# Tuning a helical minibinder against an Rrf2 family regulator

The target is an Rrf2 family transcriptional regulator from the Patescibacteria group, or possibly one domain of it: MKEILKISSKTHHAVMMVSFLAGYKAKSATPTTLISKYLKLSQRYLEQVAKQLKKAGIIESYRGSAGGYRLKKKNVSMLDIIEAIEGPIKILHCVGGACNIRHKCPSKDIWPKMQKEITKSLSKIKIV

The starting binder has 76 residues: SDPLEEALEMAEKADEKNMEKVFKKLVSLAEELNRRIESGSLSTEEKIYYTVMIAHAFLVLLDRFEKIFKKELEKS

The two are predicted to dock like this:
């Protein structure tokens, strides 16, 4: 069973887009039409994905008929892409010290550490 | 069997007793993936597939962690 149930289609396509930009011509803008053709995604959908990647500072756009996208960030991790598309990974209130039942939580020491380490591990998976 | 598929199944079934073991296994797989990416031994398709699968497994484990944590709060 090789389903990608927890990763949205949009996140998957964002990984594909970033990987393509890194491999094609890292220093040059890549035309939207070429990206659309290679990834087999509509230009409208590709622009929706690109909007979120631009907002996160991962890619930048160029205008005009020869316009397109290129990488802006030199080191792009899987965490960068996940957070660009899905938003920041939620941190439990107890980790932030705002929990009024912290002393009653039987797993208070393990869960904040594990959540932090999962986030750290995703940041080590390099796309670029 | 594929170690990555096995790790994903473990993450889907993770509980309080084995959460740390599953996490350490995913970290080990991510480190191996990074080594192979840096060595250039993976095709672009392989990089995308393994990166997405490992990220998926980490997110599944995080979701299990949050559910267990919320359940423990309800018991108190």
């Amino acid at each position: 069973m090789k389903e990608i149930l927890k990763i949205s289609s949009k996140t998957h396509h964002a990984v594909m887009m970033v990987s393509f930009l890194a491999g094609y011509k890292a220093k040059s803008a890549t035309p939207t039409t070429l990206i659309s053709k290679y990834l087999k995604l509509s230009q409208r959908y590709l622009e929706q994905v690109a909007k979120q990647l631009k907002k996160a500072g991962i890619i930048e756009s160029y205008r005009g008929s020869a316009g397109g996208y290129r990488l802006k960030k030199k080191n792009v991790s899987m965490l960068d892409i996940i957070e660009a598309i899905e938003g920041p990974i939620k941190i439990l209130h107890c980790v932030g010290g705002a929990c009024n039942i912290r002393h009653k939580c039987p797993s208070k020491d393990i869960w904040p550490k594990m959540q932090k380490e999962i986030t750290k591990s995703l940041s080590k998976i390099k796309i670029v | 069997s594929d170690p990555l598929e096995e790790a994903l199944e473990m993450a889907e079934k993770a509980d309080e007793k084995n959460m740390e073991k599953v996490f350490k296994k995913l970290v080990s797989l991510a480190e191996e993936l990074n080594r192979r990416i840096e060595s250039g031994s993976l095709s672009t398709e392989e990089k995308i597939y393994y990166t997405v699968m490992i990220a998926h497994a980490f997110l599944v484990l995080l979701d299990r962690f949050e559910k267990i944590f919320k359940k423990e709060l309800e018991k108190s």

The site is largely helical and hydrophobic. The binder's third helix runs from target His12 and Val15, past Met78 and Ile118, to Trp111 and Pro106, while its second helix lies against target Met114, Ile118 and Ile125.

All structures and binding changes here are computational predictions, not observations. Each design makes one or two swaps in the best binder so far, called the parent, and is compared with it.

## Y49Q/I54R

Both swaps are in helix 3, where Tyr49 has no stable target contact and Ile54 grazes target Ile125. The pair is predicted to be deleterious. No reliable pose emerges, so contacts cannot explain the loss.

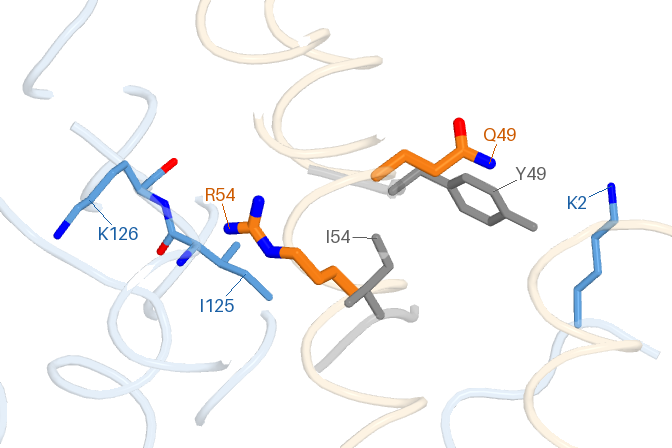
Y49Q/I54R is overlaid on the parent's pose near target Lys2, Ile125 and Lys126, with old side chains gray, new ones orange and target residues blue. Each close-up shows one of several predicted models, with close polar atoms joined by dashes; the text follows the consensus of the predictions, so the two can differ.

## I48L/I68Y

In helix 3, Ile48 rests on target Val15, Met16 and Ser19, while Ile68 has no steady partner. The predicted effect is neutral, so the parent stays. Leu48 keeps the two hydrophobic contacts, which may be enough, and Tyr68 adds none.

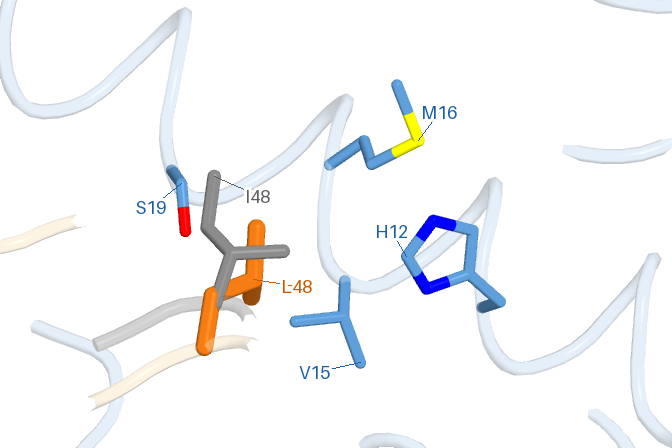
I48L is shown with target His12, Val15, Met16 and Ser19.

## I48F

The same isoleucine, against target Val15, Met16 and Ser19, now becomes aromatic. This design scores below the parent. Phe48 reaches all three residues, so the cost may lie in how a large, rigid ring fits there.

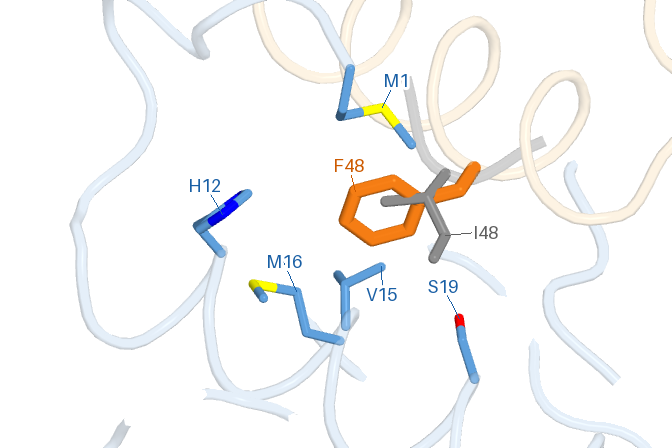
I48F sits near target Met1, His12, Val15, Met16 and Ser19.

## E5K/H56F

Glu5 in helix 1 makes no lasting target contact, and His56 in helix 3 leans on target Lys6. Predicted affinity is about unchanged. Phe56 shifts to target Leu5 and Ser8 while binder Leu59 loses target Ile7, possibly an even trade.

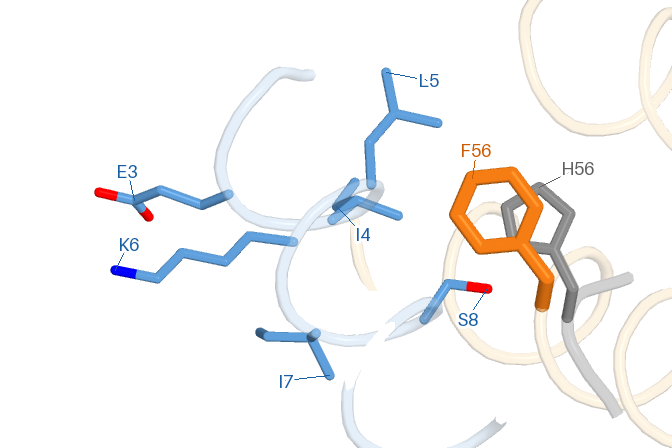
H56F lies beside the target stretch from Glu3 to Ser8.

## V52E/F69Q

Two hydrophobic residues in helix 3 turn polar: Val52, against target His12, and Phe69, against target Cys94 and Cys105. The pair is predicted to stabilize the complex, and this design becomes the parent.

Glu52 hydrogen-bonds to His12, which valine's side chain cannot do, and Gln69 settles against target Trp111. The new bond is a plausible source of the gain, but neither swap is tested alone.

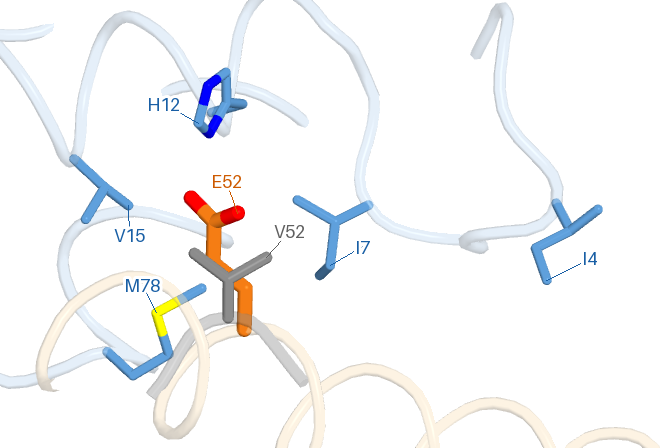
V52E is shown among target Ile4, Ile7, His12, Val15 and Met78.

## I54L

In the new parent, Ile54 of helix 3 sits against target Ile125. The swap to leucine is predicted to be neutral and is not kept. Leu54 holds the same contact, suggesting that either branching pattern fits.

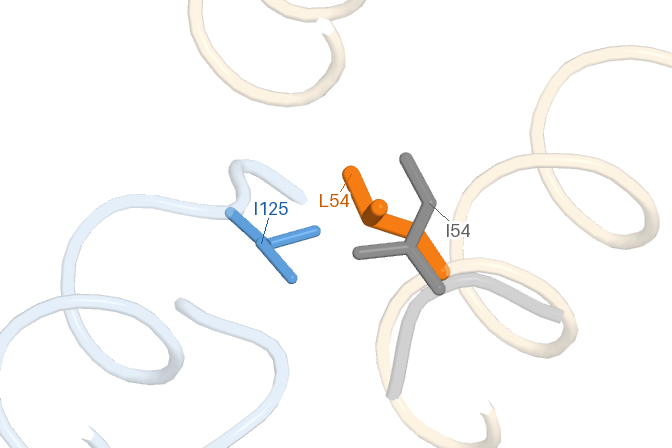
I54L appears next to target Ile125.

## H56A

Binder His56 now contacts target Leu5 and Lys6 and hydrogen-bonds to the Lys6 backbone. Trimmed to alanine, the design scores level with the parent. Ala56 touches target Ile4 instead, so the histidine's ring and bond appear dispensable.

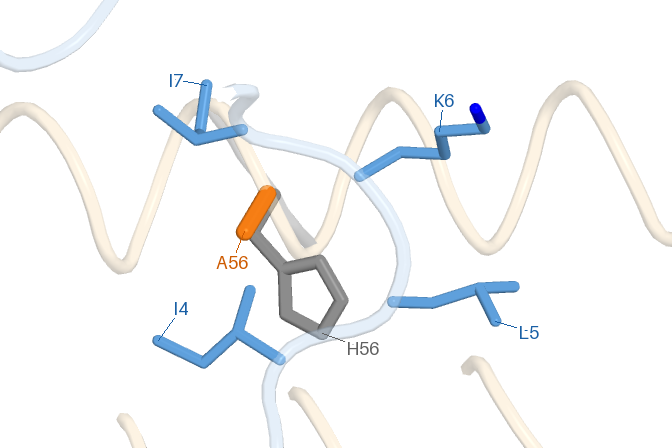
H56A faces target Ile4, Leu5, Lys6 and Ile7.

## E16D/N34Y

Glu16, in a binder loop, brushes target Ser107, and Asn34 in helix 2 hydrogen-bonds to the backbone of target Lys124 and Lys126. Predicted affinity is lower. Tyr34 lies against Lys124 without either bond, and the shorter Asp16 has no steady contact. Either loss could be responsible, and a new salt bridge from binder Glu31 to Lys124 apparently fails to compensate.

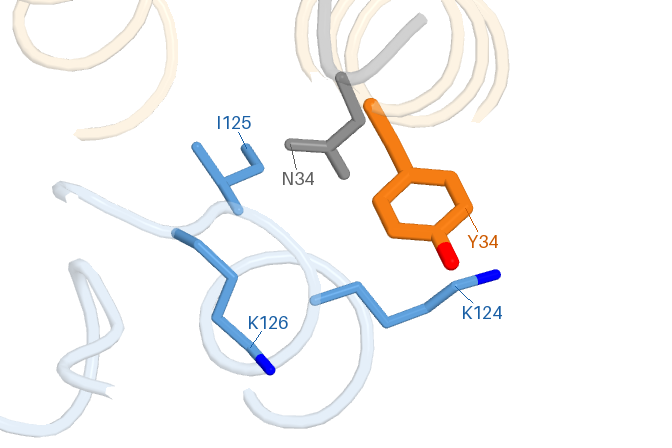
N34Y is shown with target Lys124, Ile125 and Lys126.

## L33R

Leu33 in helix 2 only skims target Ile125. Arginine here is predicted to be strongly deleterious. Arg33 contacts Ile125 and bonds to the backbone of target Lys126, but binder Asn34 loses its own bond to that residue. Placing a charge beside a hydrophobic patch may cost much more than the new contacts return.

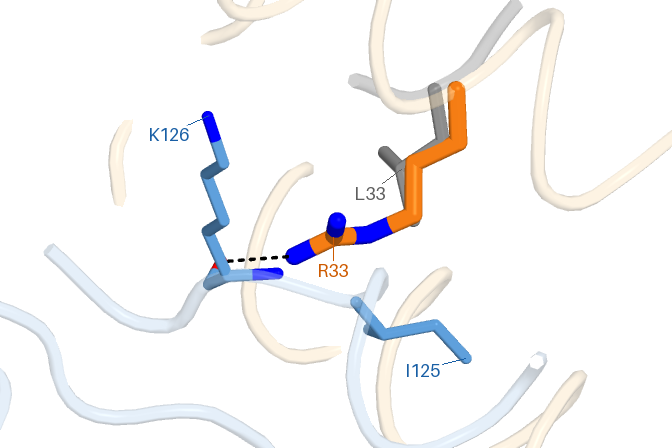
L33R sits by target Ile125 and Lys126.

## E52A/F65K

In helix 3, Glu52 hydrogen-bonds to target His12 and Phe65 rests on target Trp111. The design scores far below the parent, with no trustworthy pose. Alanine cannot keep the bond, and lysine brings charge to a hydrophobic surface, so either could contribute.

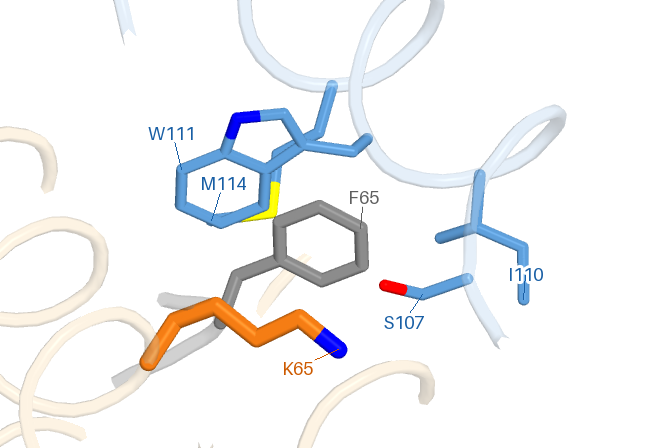
F65K is shown with target Ser107, Ile110, Trp111 and Met114.

## V27L/H56S

Val27 in helix 2 grazes target Ser121, while His56 in helix 3 engages target Leu5 and Lys6. The predicted effect is positive, and both swaps carry forward.

The new contacts are faint: Leu27 with target Glu117 and Ser121, and Ser56 with target Leu5, Lys6 and Ile7. Elsewhere, binder Leu33 and Asn34 close in on target Ile125, and binder Leu61 meets target Met114, although Asn34 gives up its bonds to the target backbone. The gain may come from this wider repacking and cannot be assigned to one swap.

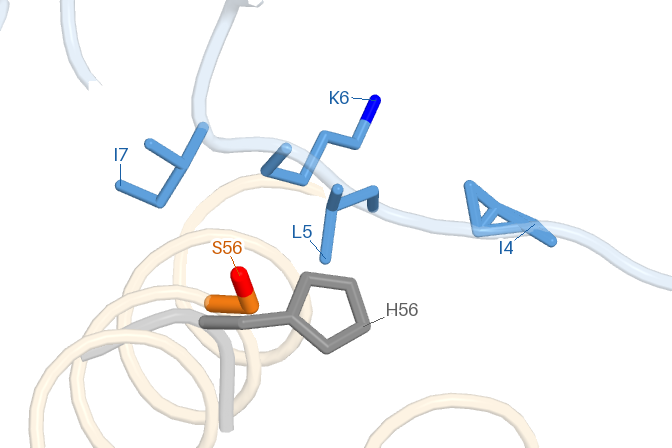
H56S lies alongside target Ile4, Leu5, Lys6 and Ile7.

## I37Q/L61F

Ile37 in helix 2 lightly touches target Ile125 and Lys126, and Leu61 in helix 3 contacts target Met114. Together the swaps are predicted to destabilize the complex. Gln37 bonds to the Lys126 backbone and Phe61 stays on Met114, but binder Met19 loses Met114 and binder Asn34 loses Ile125. Disturbed packing may outweigh the added bond.

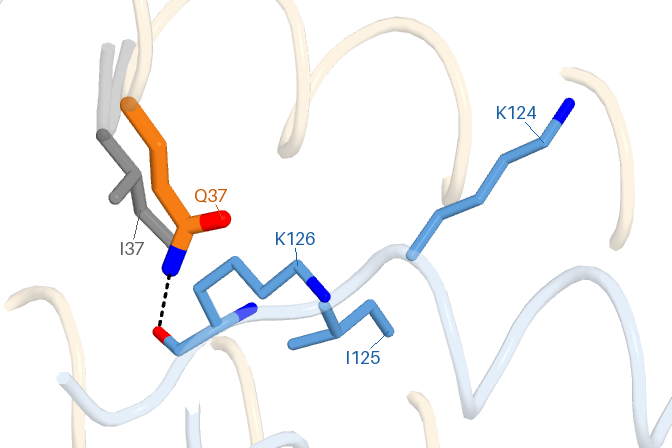
I37Q appears with target Lys124, Ile125 and Lys126.

## L62R

Leu62 in helix 3 nestles against target Trp111 and Ile118. With arginine, predicted affinity is much lower. Arg62 leaves both for target Ile91, probably because this hydrophobic patch accommodates a charged group poorly.

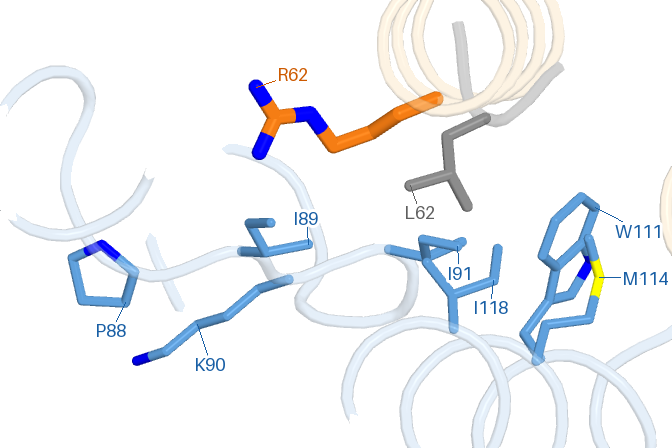
L62R is shown with target Pro88 through Ile91, Trp111, Met114 and Ile118.

## E66L/E72F

In helix 3, Glu66 forms a salt bridge with target Lys90 and touches target Leu92 and Trp111, while Glu72 has no regular partner. The predicted effect is negative. Leu66 only brushes Lys90 and Leu92, and Phe72 finds no stable contact. The lost salt bridge is a likely contributor, though the swaps are not separated.

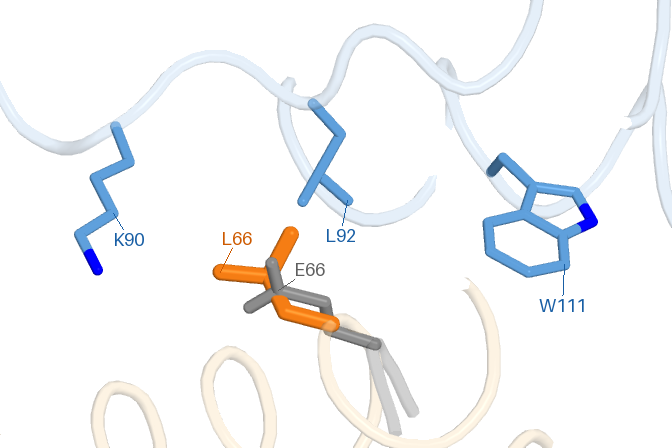
E66L sits near target Lys90, Leu92 and Trp111.

## L33I/F65H

Leu33 in helix 2 contacts target Ile125, and Phe65 in helix 3 covers target Ile110, Trp111 and Met114. This design scores about the same as the parent. Ile33 loses its contact, while His65 keeps Trp111 and Met114 and hydrogen-bonds to target Ser107. Gains and losses may cancel.

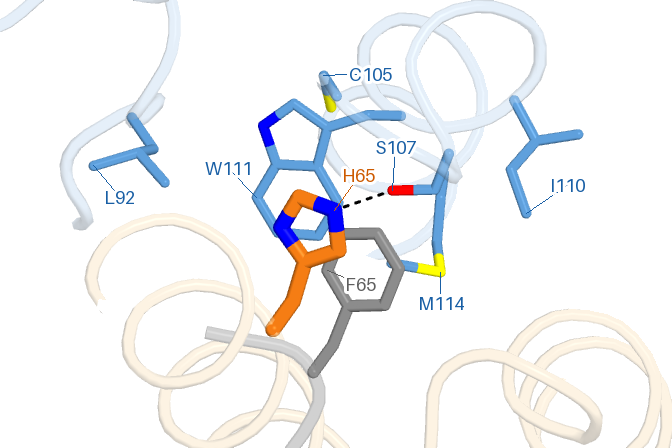
F65H is shown among target Leu92, Cys105, Ser107, Ile110, Trp111 and Met114.

## Q69E/E72K

Near the end of helix 3, Gln69 makes glancing contact with target Leu92, Cys105, Ser107 and Trp111, and Glu72 remains unengaged. The pair is predicted to be neutral. Glu69 hydrogen-bonds to Ser107 and Lys72 reaches target Pro106, but such contacts at the rim may be worth little in competition with water.

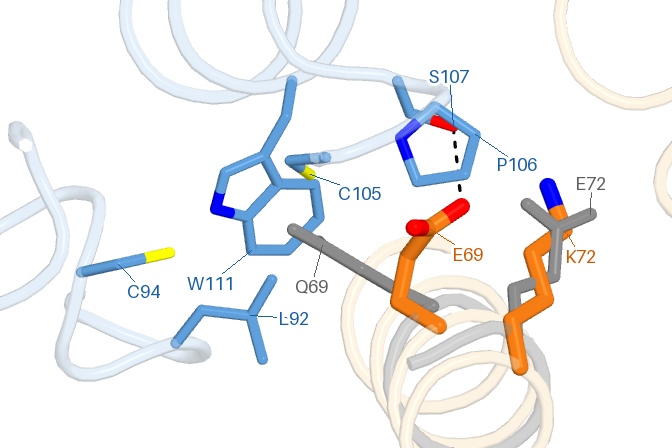
Q69E/E72K appears with target Leu92, Cys94, Cys105, Pro106, Ser107 and Trp111.

## F65M

Binder Phe65, still on target Ile110, Trp111 and Met114, becomes methionine. The swap is predicted to be beneficial and is kept.

Met65 retains Trp111 and Met114 and trades Ile110 for target Gln115. Binder Glu16 and Met19 now meet Trp111, and binder Glu20 meets Met114, replacing other contacts with those residues. A flexible hydrophobic chain may fit this surface better than a ring does, without the charge that lysine brings.

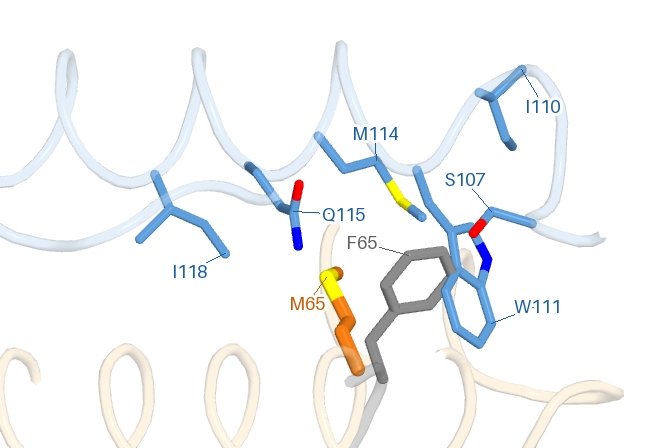
F65M is shown with target Ser107, Ile110, Trp111, Met114, Gln115 and Ile118.

## V27L/V52E/H56S/F65M/F69Q

The best design combines these five swaps, and its predicted affinity is far higher than the starting binder's.

Its sequence is: SDPLEEALEMAEKADEKNMEKVFKKLLSLAEELNRRIESGSLSTEEKIYYTEMIASAFLVLLDRMEKIQKKELEKS

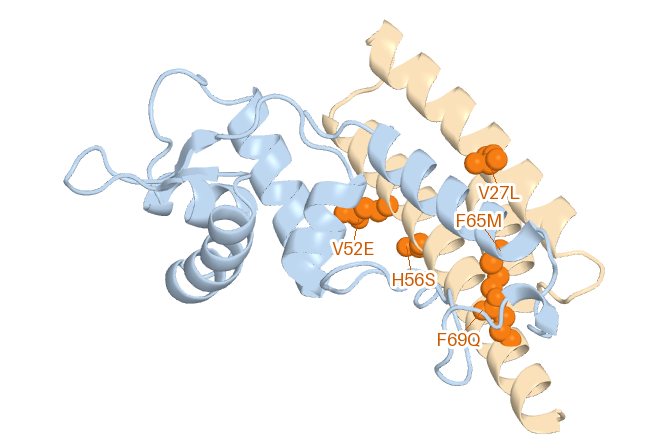
The whole final complex shows the target in pale blue, the binder in pale orange and the changed side chains as orange spheres.

## What this target wants

The predictions favor a hydrophobic center. Binder Phe23, Phe58 and Leu62 gather around target Ile118, binder Thr51 and Ala55 cover target Met78, and binder Leu33 meets target Ile125. Of these, only positions 33 and 62 are varied, and arginine is predicted to be very costly at both. Binder position 48, against target Val15, does better with isoleucine or leucine than with phenylalanine. At position 65, against target Trp111 and Met114, methionine is the best residue tried.

Around that center, the predictions favor polar side chains with matching partners: binder Glu52 for target His12, Glu66 near target Lys90, and glutamine or glutamate at 69 near target Ser107. That evidence all comes from paired swaps. Binder position 56 tolerates both small and aromatic residues, with serine favored in the company of Leu27.

The main things to avoid are charge on the hydrophobic patches and extra bulk at position 48. A new hydrogen bond is also no guarantee, since several designs gain one without any rise in predicted affinity.